The target is an Archease domain-containing protein from Acidobacteriota.

Target sequence: MDFEEIEHTADWAFRVRGRSLAKLLENAAHAMAALDGLGSAGKSSVMRETEVEGVDRETLLVNWLNEILYLEQTHREVYDRFHILEVSDTHLRAQFYGCTSGDRVTHIKAATFHNLQIEQTPEGFEATVVLDV

Starting antibody Fv, numbered sequentially along each chain: VH: QVQLVQSGAEVKKPGASVKVSCKASGYTFTNYAINWMRQAPGQGLEWMGWIDPVRGQTKYADKFQGRVTFTLDTSISTAYMELSRLRSDDTAVYYCAREWDGDSGFLYWGQGTLVTVSS VL: DVVMTQSPLSLPVTLGQPASISCRSSQSLVYTGVDNLLHWYLQKPGQSPQLLIYKASNRLSGVPDRFSGSGSGTDFTLKISRVEAEDVGVYYCMQDLQGPDTFGQGTKLEIK

Co-folded model of the target and the binder:
């Protein structure tokens, strides 16, 4: 998992990398799950599939992360494995896996657009995401 | 199932070029970068670089910069590694590999392609 | 470049006994404060490398539980609690935190 947590006084932030857009999106979901600390320990009893849209790559990334948060709260689940099936700059289809959350509660309210830019660097795609907690 | 199937062994003279293919199946080819490694006889593994199938972005290890070119043909889900100005110390097994969707690390590897460079 | 140093380079082990392989990196491999981007591979004779342990301590599904990884920062260990005949081969650690990706020199495990 290729991400780096950045210290932030009131909110959480992480840097994420990927050698492809799909891998960046998978890594971003993994980073958010890791920061939340609610992982399933690798055992999965739930699988879901979704489609997400955005007007650009940055919007797509934010909408992807917020869709995960939405589904976790709606179904009382926690996801820790994510597989992008199809992706473009404005559209994705994904499968993801987890388990019921039990008494566990996320601290993350939303992924935000704050200073978000997906950059293409010599190491691949890179972005810094700020989470509202 | 994910498979990476490479082209067959090659014998080349010093100064020539070699082009190794890596045909992917069992996944959406454009979702994952292809990484290239090599292994000289009796030696360890050495990373050569990667290519992103959608954006065409490449990274080459400095040792190979200027001699190696990664290309691909998305219509047949195939990646290529071309190494030019071959030397005898380029004799190695060349591997393609990709990361997996579950996390980091190279889960899927091709079977390897032996390239022998001899005068 | 991040230099990965394995020890020992040759590891003869009696069948059924434990084995331990050390991997040290020239730089910390911690990403995000929690993940160590250090992976272990086994290359059995005549085969391509196969992933065993990812992010220092996570065993890939299907890998026997006699394999375990530990460590953080710059010092990592792969352990085999009871060596079996099928464990013969060369073990590599690898980092992918900072390009270029780099491997250790390999540890050849043999049954003595």
């Amino acid at each position: 998992m290729d991400f780096e947590e950045i210290e932030h006084t009131a909110d959480w932030a992480f840097r994420v990398r990927g050698r492809s857009l799909a891998k960046l999106l998978e890594n971003a979901a993994h980073a958010m799950a890791a920061l939340d600390g609610l992982g399933s320990a690798g055992k999965s009893s739930v699988m879901r599939e979704t489609e997400v849209e955005g007007v650009d790559r940055e919007t797509l990334l934010v909408n992807w992360l917020n869709e995960i948060l939405y589904l976790e709260q709606t179904h009382r689940e926690v996801y820790d494995r994510f597989h992008i099936l199809e992706v473009s700059d404005t559209h994705l289809r994904a499968q993801f896996y987890g388990c019921t959350s039990g008494d566990r509660v996320t601290h993350i309210k939303a992924a935000t657009f704050h200073n978000l830019q997906i950059e293409q660097t010599p190491e691949g795609f890179e972005a810094t995401v700020v989470l509202d907690v | 199932q994910v498979q990476l199937v490479q082209s067959g062994a090659e014998v080349k003279k010093p100064g020539a070029s070699v082009k190794v293919s890596c045909k992917a199946s069992g996944y959406t080819f454009t979702n994952y970068a292809i990484n290239w490694m090599r292994q000289a006889p009796g030696q360890g593994l050495e990373w050569m670089g990667w290519i992103d199938p959608v954006r065409g972005q490449t990274k080459y290890a400095d040792k190979f910069q200027g001699r190696v070119t990664f290309t691909l043909d998305t219509s047949i889900s195939t990646a290529y590694m071309e190494l030019s100005r071959l030397r005898s110390d380029d004799t190695a097994v060349y591997y393609c590999a990709r990361e997996w969707d579950g996390d980091s690390g190279f889960l899927y590897w091709g079977q390897g392609t032996l390239v022998t460079v001899s005068s | 470049d991040v230099v990965m140093t394995q020890s020992p380079l040759s590891l003869p082990v009696t069948l059924g006994q434990p084995a331990s392989i050390s991997c040290r990196s020239s730089q910390s491999l911690v990403y995000t404060g929690v993940d160590n981007l250090l992976h272990w591979y086994l290359q059995k004779p005549g085969q391509s490398p196969q992933l065993l342990i990812y992010k220092a301590s996570n065993r890939l599904s299907g890998v026997p539980d006699r394999f375990s990884g530990s460590g953080s920062g710059t010092d990592f260990t792969l352990k085999i609690s009871r060596v079996e005949a099928e464990d013969v081969g060369v073990y590599y650690c690898m980092q992918d935190l900072q390009g270029p990706d780099t491997f250790g020199q390999g540890t050849k495990l043999e049954i003595k």

All structures and outcomes here are computed predictions that have not been tested at the bench.

The first candidate combined VH G102S and F106G. Binding-wise, it was predicted to be severely impaired. VH Gly102 had made a backbone hydrogen bond to target His30, while VH Phe106 had only grazed target Arg19. The variant could not be placed reliably on the target. Restricting a flexible glycine and removing an aromatic ring may have reshaped CDR-H3. The starting design remained the current lead.

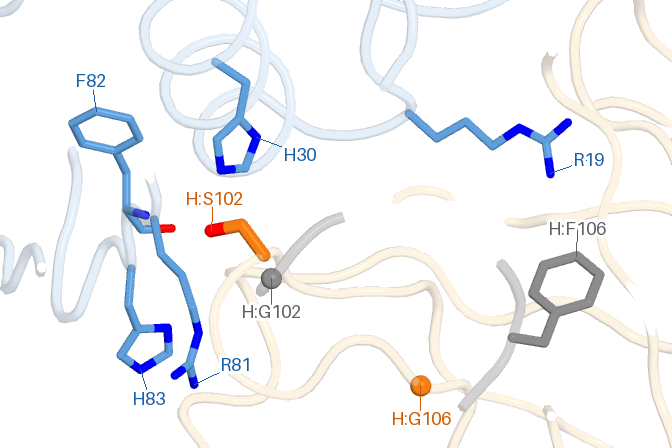
VH G102S and F106G overlaid on the earlier pose near target Arg19, His30 and His83, with old side chains gray, new ones orange and target residues blue. Dashes in these pictures mark polar contacts in a single prediction; the text goes by what most predictions agree on, which may be fewer bonds.

For the candidate with VH N35H and VL L97F, predicted affinity fell far below that of the current lead. VH Asn35 had hydrogen-bonded to target Arg19, and the backbone of VL Leu97 to target Arg17. No dependable complex emerged, but histidine may have been a poor geometric substitute for the small amide beside Arg19.

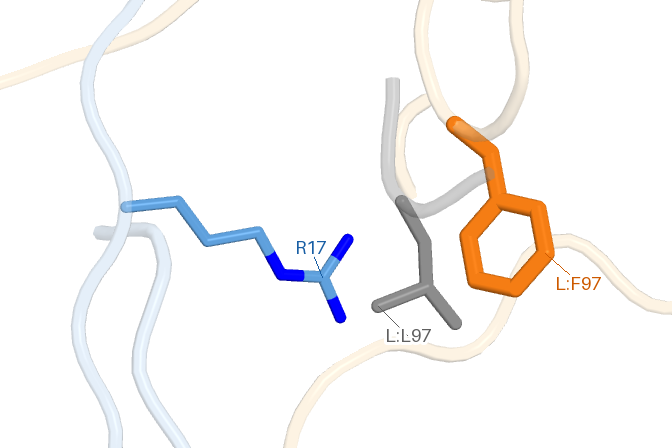
VL L97F beside target Arg17.

Together, VH N31Q and VL L37Y rendered the binder much less potent in the predictions. VH Asn31 had packed against target Ala22 and hydrogen-bonded to Ser20 and the backbone of Ile84 and Leu85. VL Leu37 had merely brushed target Met1 and Asp2. Either larger side chain could have crowded the interface, though the new arrangement was too uncertain to tell.

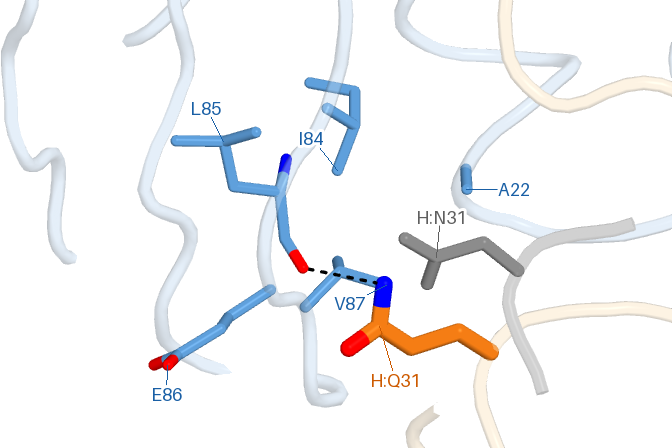
VH N31Q near target Ala22, Ile84 and Leu85.

Carrying VH N31T alone, the binder was predicted to bind better than the current lead, and took its place. Threonine kept the hydrogen bond to the backbone of target Leu85 and packed against Ile84, giving up asparagine's other contacts. Its hydroxyl and methyl groups plausibly suited a strand offering both exposed backbone and a hydrophobic side chain.

Next door, VH Tyr32 traded its hydrogen bond to target His83 for one to the Ile84 backbone and settled against Ala22. VH Thr28 gained packing with target Glu86, while VL Leu97 lost its bond to target Arg17.

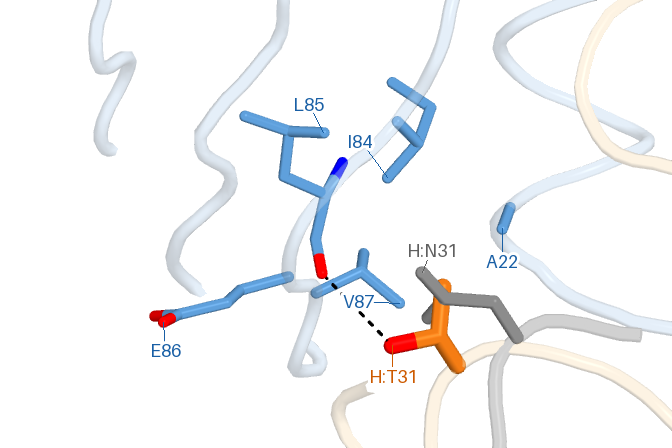
VH N31T near target Ala22 and the strand from Ile84 to Val87.

Benchmarked against the current lead, the candidate with VH D52A and R55D ranked far lower for predicted binding. VH Asp52 had lightly touched target Arg19, Ser20 and Phe125. VH Arg55 had formed a salt bridge with target Asp89 and rested on Gln120 and Phe125, despite lying near target Arg57. The variant had no trustworthy pose, but an aspartate facing Asp89 could have turned attraction into repulsion.

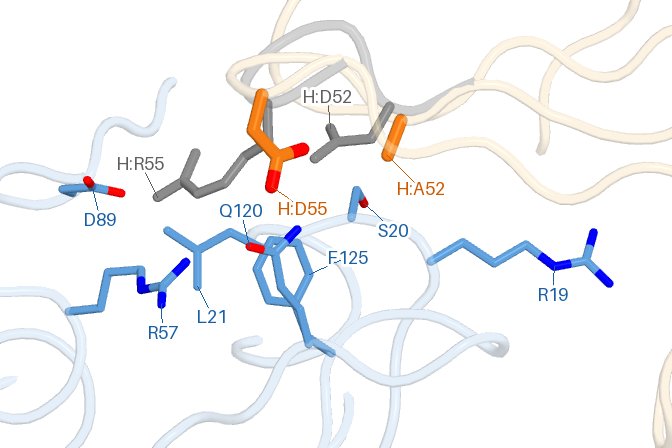
VH D52A and R55D overlaid on the earlier pose near target Ser20, Arg57, Asp89 and Phe125.

With VH E99Y and D101R, modelled binding was badly impaired. VH Glu99 had hydrogen-bonded to target Ser20 and packed against Lys23, and VH Asp101 had hydrogen-bonded to target His83. The new contacts were unresolved. Removing two acids and adding a positive charge probably made CDR-H3 a poorer match for the surface around Lys23.

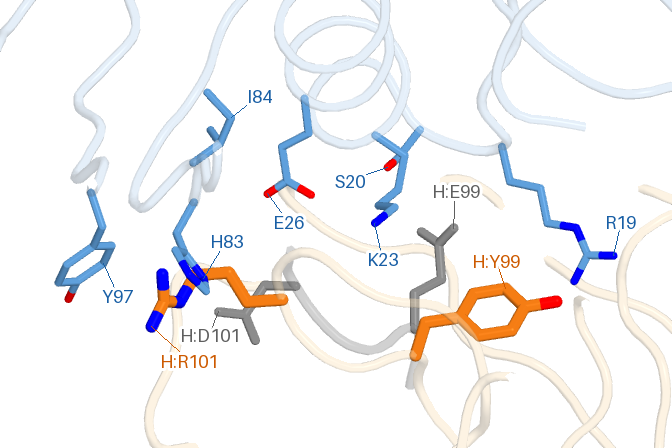
VH E99Y and D101R overlaid on the earlier pose near target Ser20, Lys23 and His83.

For the VH W100R candidate, computed affinity dropped steeply relative to the current lead, and no reliable pose was found. VH Trp100 had bonded to target Lys23 through its backbone, which arginine could also do, so that contact does not explain the loss. The ring may have supported the loop's shape.

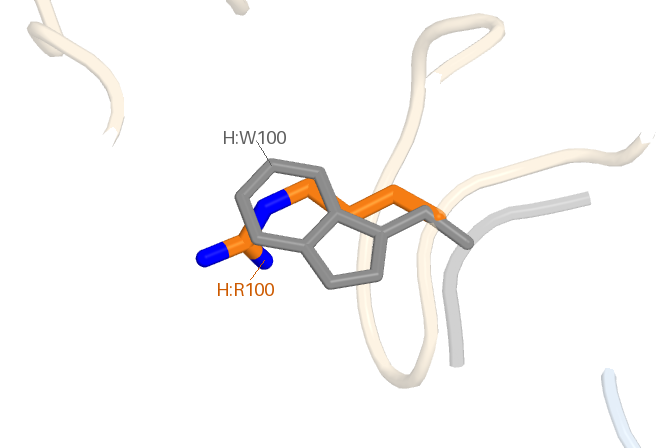
VH W100R, with no target residue close enough to be drawn.

The pairing of VH A33I and D52Y was predicted to make the binder far less potent. Both original residues had skimmed target Arg19 and Ser20, with VH Asp52 also just reaching target Phe125. Light contact need not mean spare room: the larger replacements may not have fitted, although their placement was uncertain.

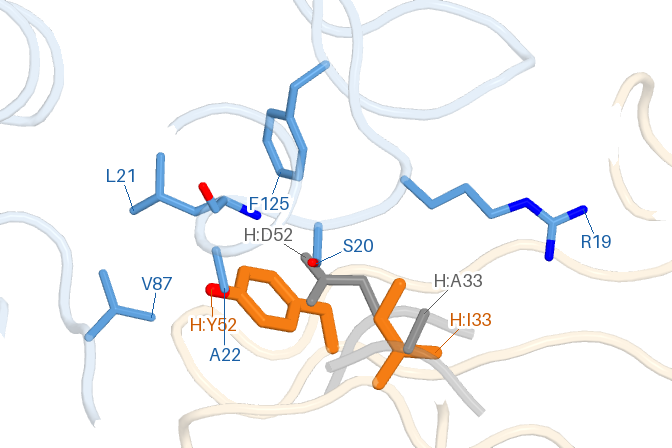
VH A33I and D52Y near target Arg19, Ser20 and Phe125.

Carrying VH R55N and VL G99E, the binder was expected to bind better than the current lead, and both substitutions were kept. VH Asn55 only grazed target Gln120 and Phe125, giving up the salt bridge to Asp89 but also escaping the like charge of Arg57. Where glycine had made no stable contact, VL Glu99 formed a salt bridge with target Arg19 and packed against Glu123, despite that residue's negative charge.

Elsewhere, VH Ala33 gained packing with target Arg19, while contacts with target Asp2, Glu26 and Glu86 were lost. The new salt bridge and the relief of repulsion are both plausible explanations, but neither substitution was tested alone.

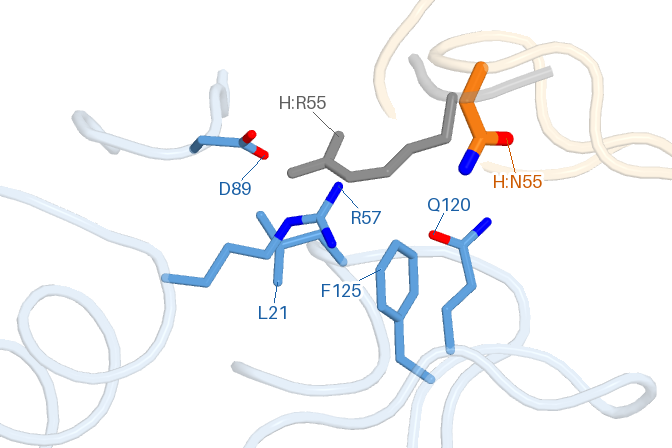
VH R55N near target Arg57, Asp89, Gln120 and Phe125.

Compared with the current lead, the candidate with VH Q57N and VL T32L ranked lower for predicted binding. VH Gln57 had hydrogen-bonded to target Gln120 and the backbone of Thr121. Asparagine, one carbon shorter, made neither bond and scarcely reached Gln120, suggesting that length mattered. VL Leu32 added only a glancing touch on target Glu5, where threonine had held no lasting contact.

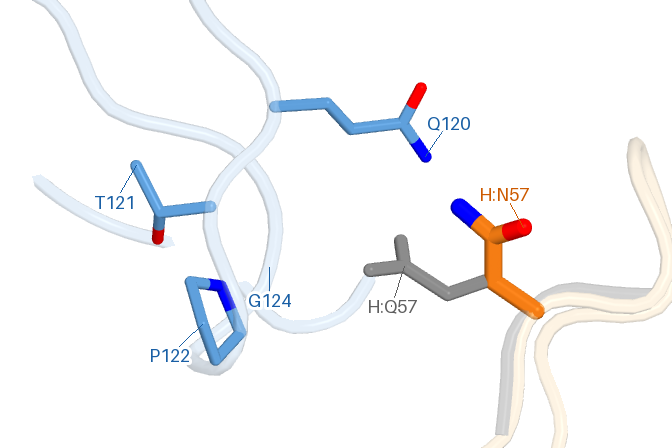
VH Q57N beside target Gln120 and Thr121.

In terms of predicted binding, the candidate with VH T28I and Q57E was greatly impaired. VH Thr28 had only brushed target Leu85 and Glu86, whereas VH Gln57 had bonded to target Gln120 and Thr121. Glutamate keeps glutamine's length, but its side chain cannot donate a hydrogen bond and would bring negative charge toward the loop bearing target Glu123. Without a convincing pose, that explanation stayed tentative.

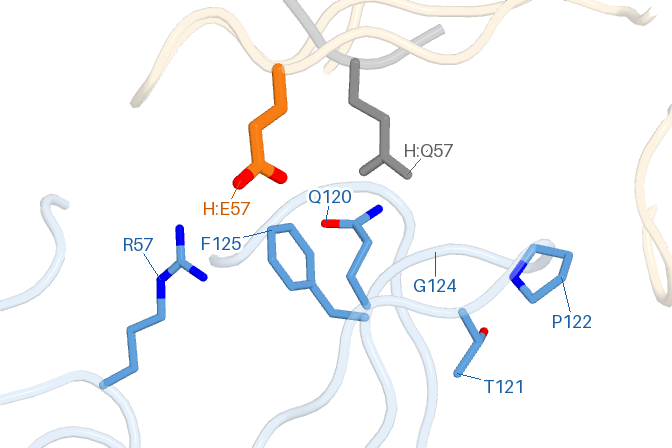
VH Q57E near target Gln120, Thr121 and Pro122.

For the candidate with VH G102Y and VL T32W, modelled affinity fell below that of the current lead. VH Tyr102 packed against target His30, which glycine had hardly touched. VL Trp32 lay against target Phe3, Glu4, Phe14 and Leu35, where threonine had made no persistent contact. The added packing does not explain the decline, though fitting the large rings may have strained the loops.

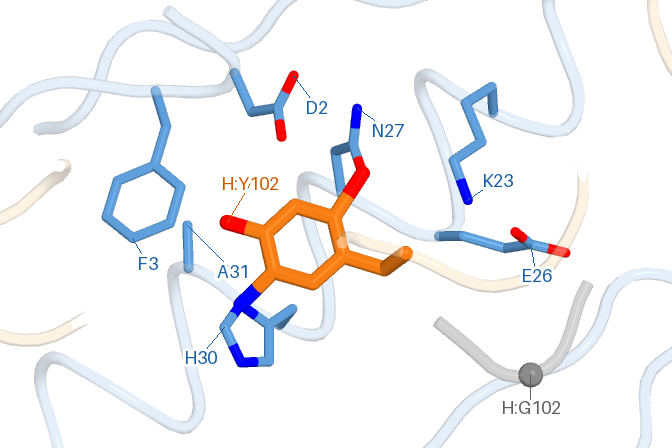
VH G102Y near target Glu26, Asn27 and His30, with the earlier binder overlaid on the new pose.

Combining VH D103E with VL E99F was predicted to leave the binder much less potent. VH Glu103 kept aspartate's backbone hydrogen bond to target Lys23. VL Phe99 still packed against target Glu123 but could not form the salt bridge to Arg19. Contacts with target Glu86 and Glu26 returned, while VH Ala33 lost its packing against target Arg19 and VL Tyr31 its bond to target Arg15. A weaker hold on Arg19 seemed the likeliest cause.

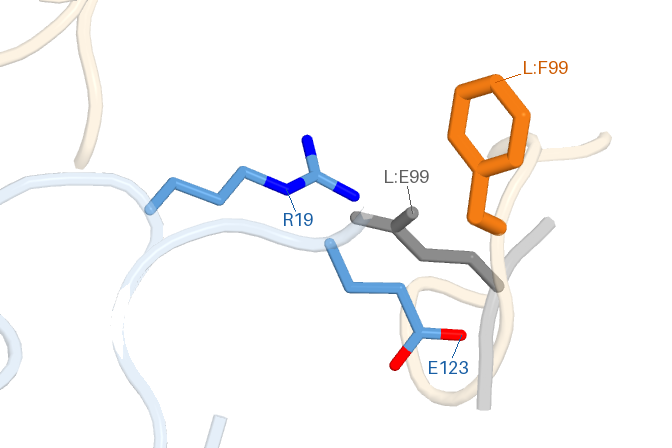
VL E99F near target Arg19 and Glu123.

Carrying VH N35Q and K59I, the binder was predicted to bind far worse than the current lead. VH Asn35 had hydrogen-bonded to target Arg19, while VH Lys59 had only skimmed target Pro122 and Glu123. How this candidate sat on the target was unclear. The longer amide may have been misplaced for bonding to Arg19, and isoleucine removed a positive charge that could have complemented Glu123.

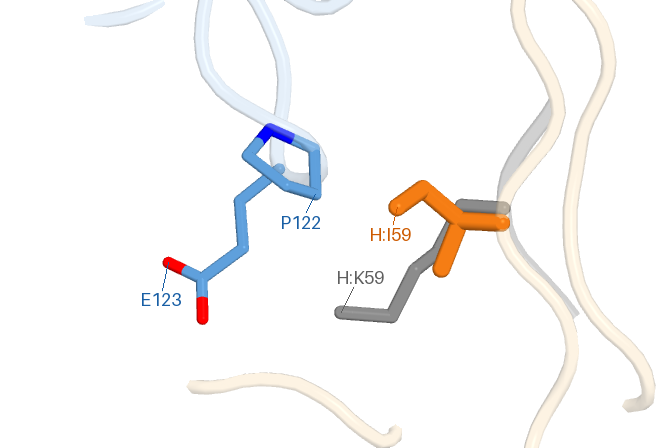
VH K59I near target Pro122 and Glu123.

Benchmarked against the current lead, the candidate with VH Y32F and G102D ranked far lower for computed binding. VH Tyr32 had packed against target Ala22, Lys23 and Glu26 and hydrogen-bonded to Glu26 and the Ile84 backbone. VH Gly102 had grazed target His30, Phe82 and His83. Losing the tyrosine hydroxyl could have cost hydrogen bonding, and aspartate may have constrained CDR-H3, but the pose was too uncertain to confirm either.

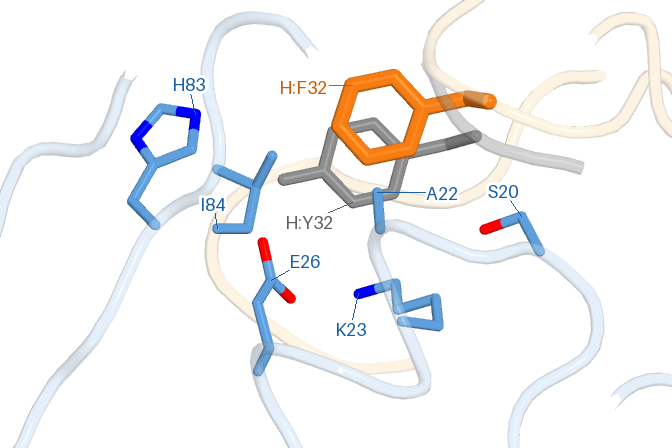
VH Y32F near target Ala22, Lys23, Glu26 and Ile84.

With VH V54L and D103E, predicted binding was greatly improved, and this candidate became the current lead. Valine had made no consistent target contact, but the longer VH Leu54 reached target Leu21, a natural hydrophobic partner. VH Glu103 again kept the backbone bond to target Lys23, and the surrounding contacts shifted just as they had when VH D103E was paired with VL E99F.

Because D103E appeared in both candidates, the contrast pointed to gaining VH Leu54, keeping VL Glu99, or both. The contribution of D103E itself remained unknown.

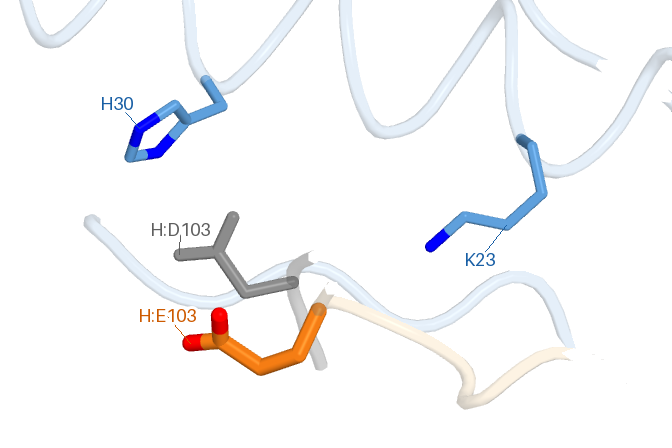
VH D103E near target Lys23 and His30.

For the VH Y32T candidate, expected affinity fell sharply relative to the current lead. Tyrosine had lain against target Ala22, Lys23, Glu26 and Ile84, hydrogen-bonding to Glu26 and the Ile84 backbone, whereas threonine only brushed target Ser20. Neighbouring VH Thr31 also lost its hold on target Ile84 and Leu85. New contacts, including a salt bridge from VH Glu99 to target Lys23, apparently could not make up for a ring that had spanned the target's helix and strand.

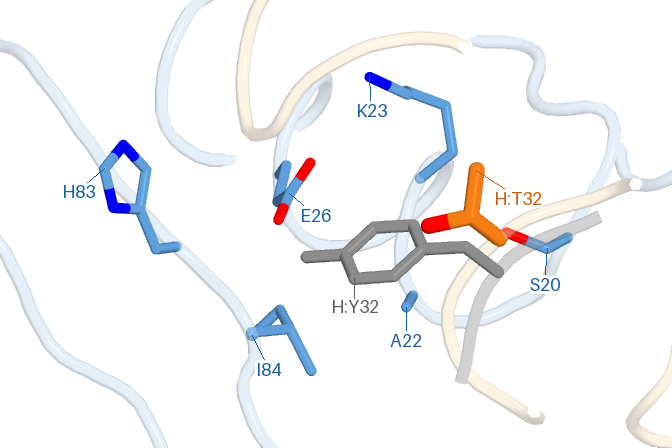
VH Y32T near target Ser20, Lys23, Glu26 and Ile84.

The best design overall carried VH N31T, V54L, R55N and D103E together with VL G99E. It was predicted to bind far better than the starting antibody, with a confidently modelled interface.

Final sequence: VH: QVQLVQSGAEVKKPGASVKVSCKASGYTFTTYAINWMRQAPGQGLEWMGWIDPLNGQTKYADKFQGRVTFTLDTSISTAYMELSRLRSDDTAVYYCAREWDGESGFLYWGQGTLVTVSS VL: DVVMTQSPLSLPVTLGQPASISCRSSQSLVYTGVDNLLHWYLQKPGQSPQLLIYKASNRLSGVPDRFSGSGSGTDFTLKISRVEAEDVGVYYCMQDLQEPDTFGQGTKLEIK

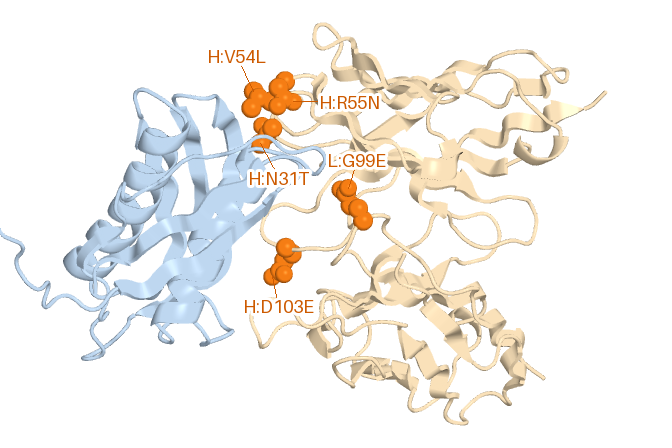
The whole final complex, with the target pale blue, the binder pale orange and the side chains that differ from the start shown as orange spheres.

Against this target, the predictions favor a binder that surrounds target Arg19, with acids at VL 99 and 101, a short amide at VH 35 and tryptophans at VH 47 and 50. They favor tyrosine at VH 32 to span the helix and the Ile84 strand, and threonine at VH 31 beside it. In CDR-H2, the preferred combination has leucine at VH 54 against target Leu21, a neutral asparagine at VH 55, and glutamine at VH 57 to reach target Gln120 and Thr121. CDR-H3 fared best with acids at VH 99 and 101, tryptophan at VH 100 and glycine at VH 102, facing target Lys23, Glu26 and His83.

The clearest things to avoid, each tested alone, are shrinking VH Tyr32 to threonine and replacing VH Trp100 with arginine. Paired substitutions give less specific evidence, but the predictions also disfavor removing the acids near target Arg19 and Lys23, enlarging VH 33, 35 or 52, shortening or charging VH 57, and replacing VH Gly102.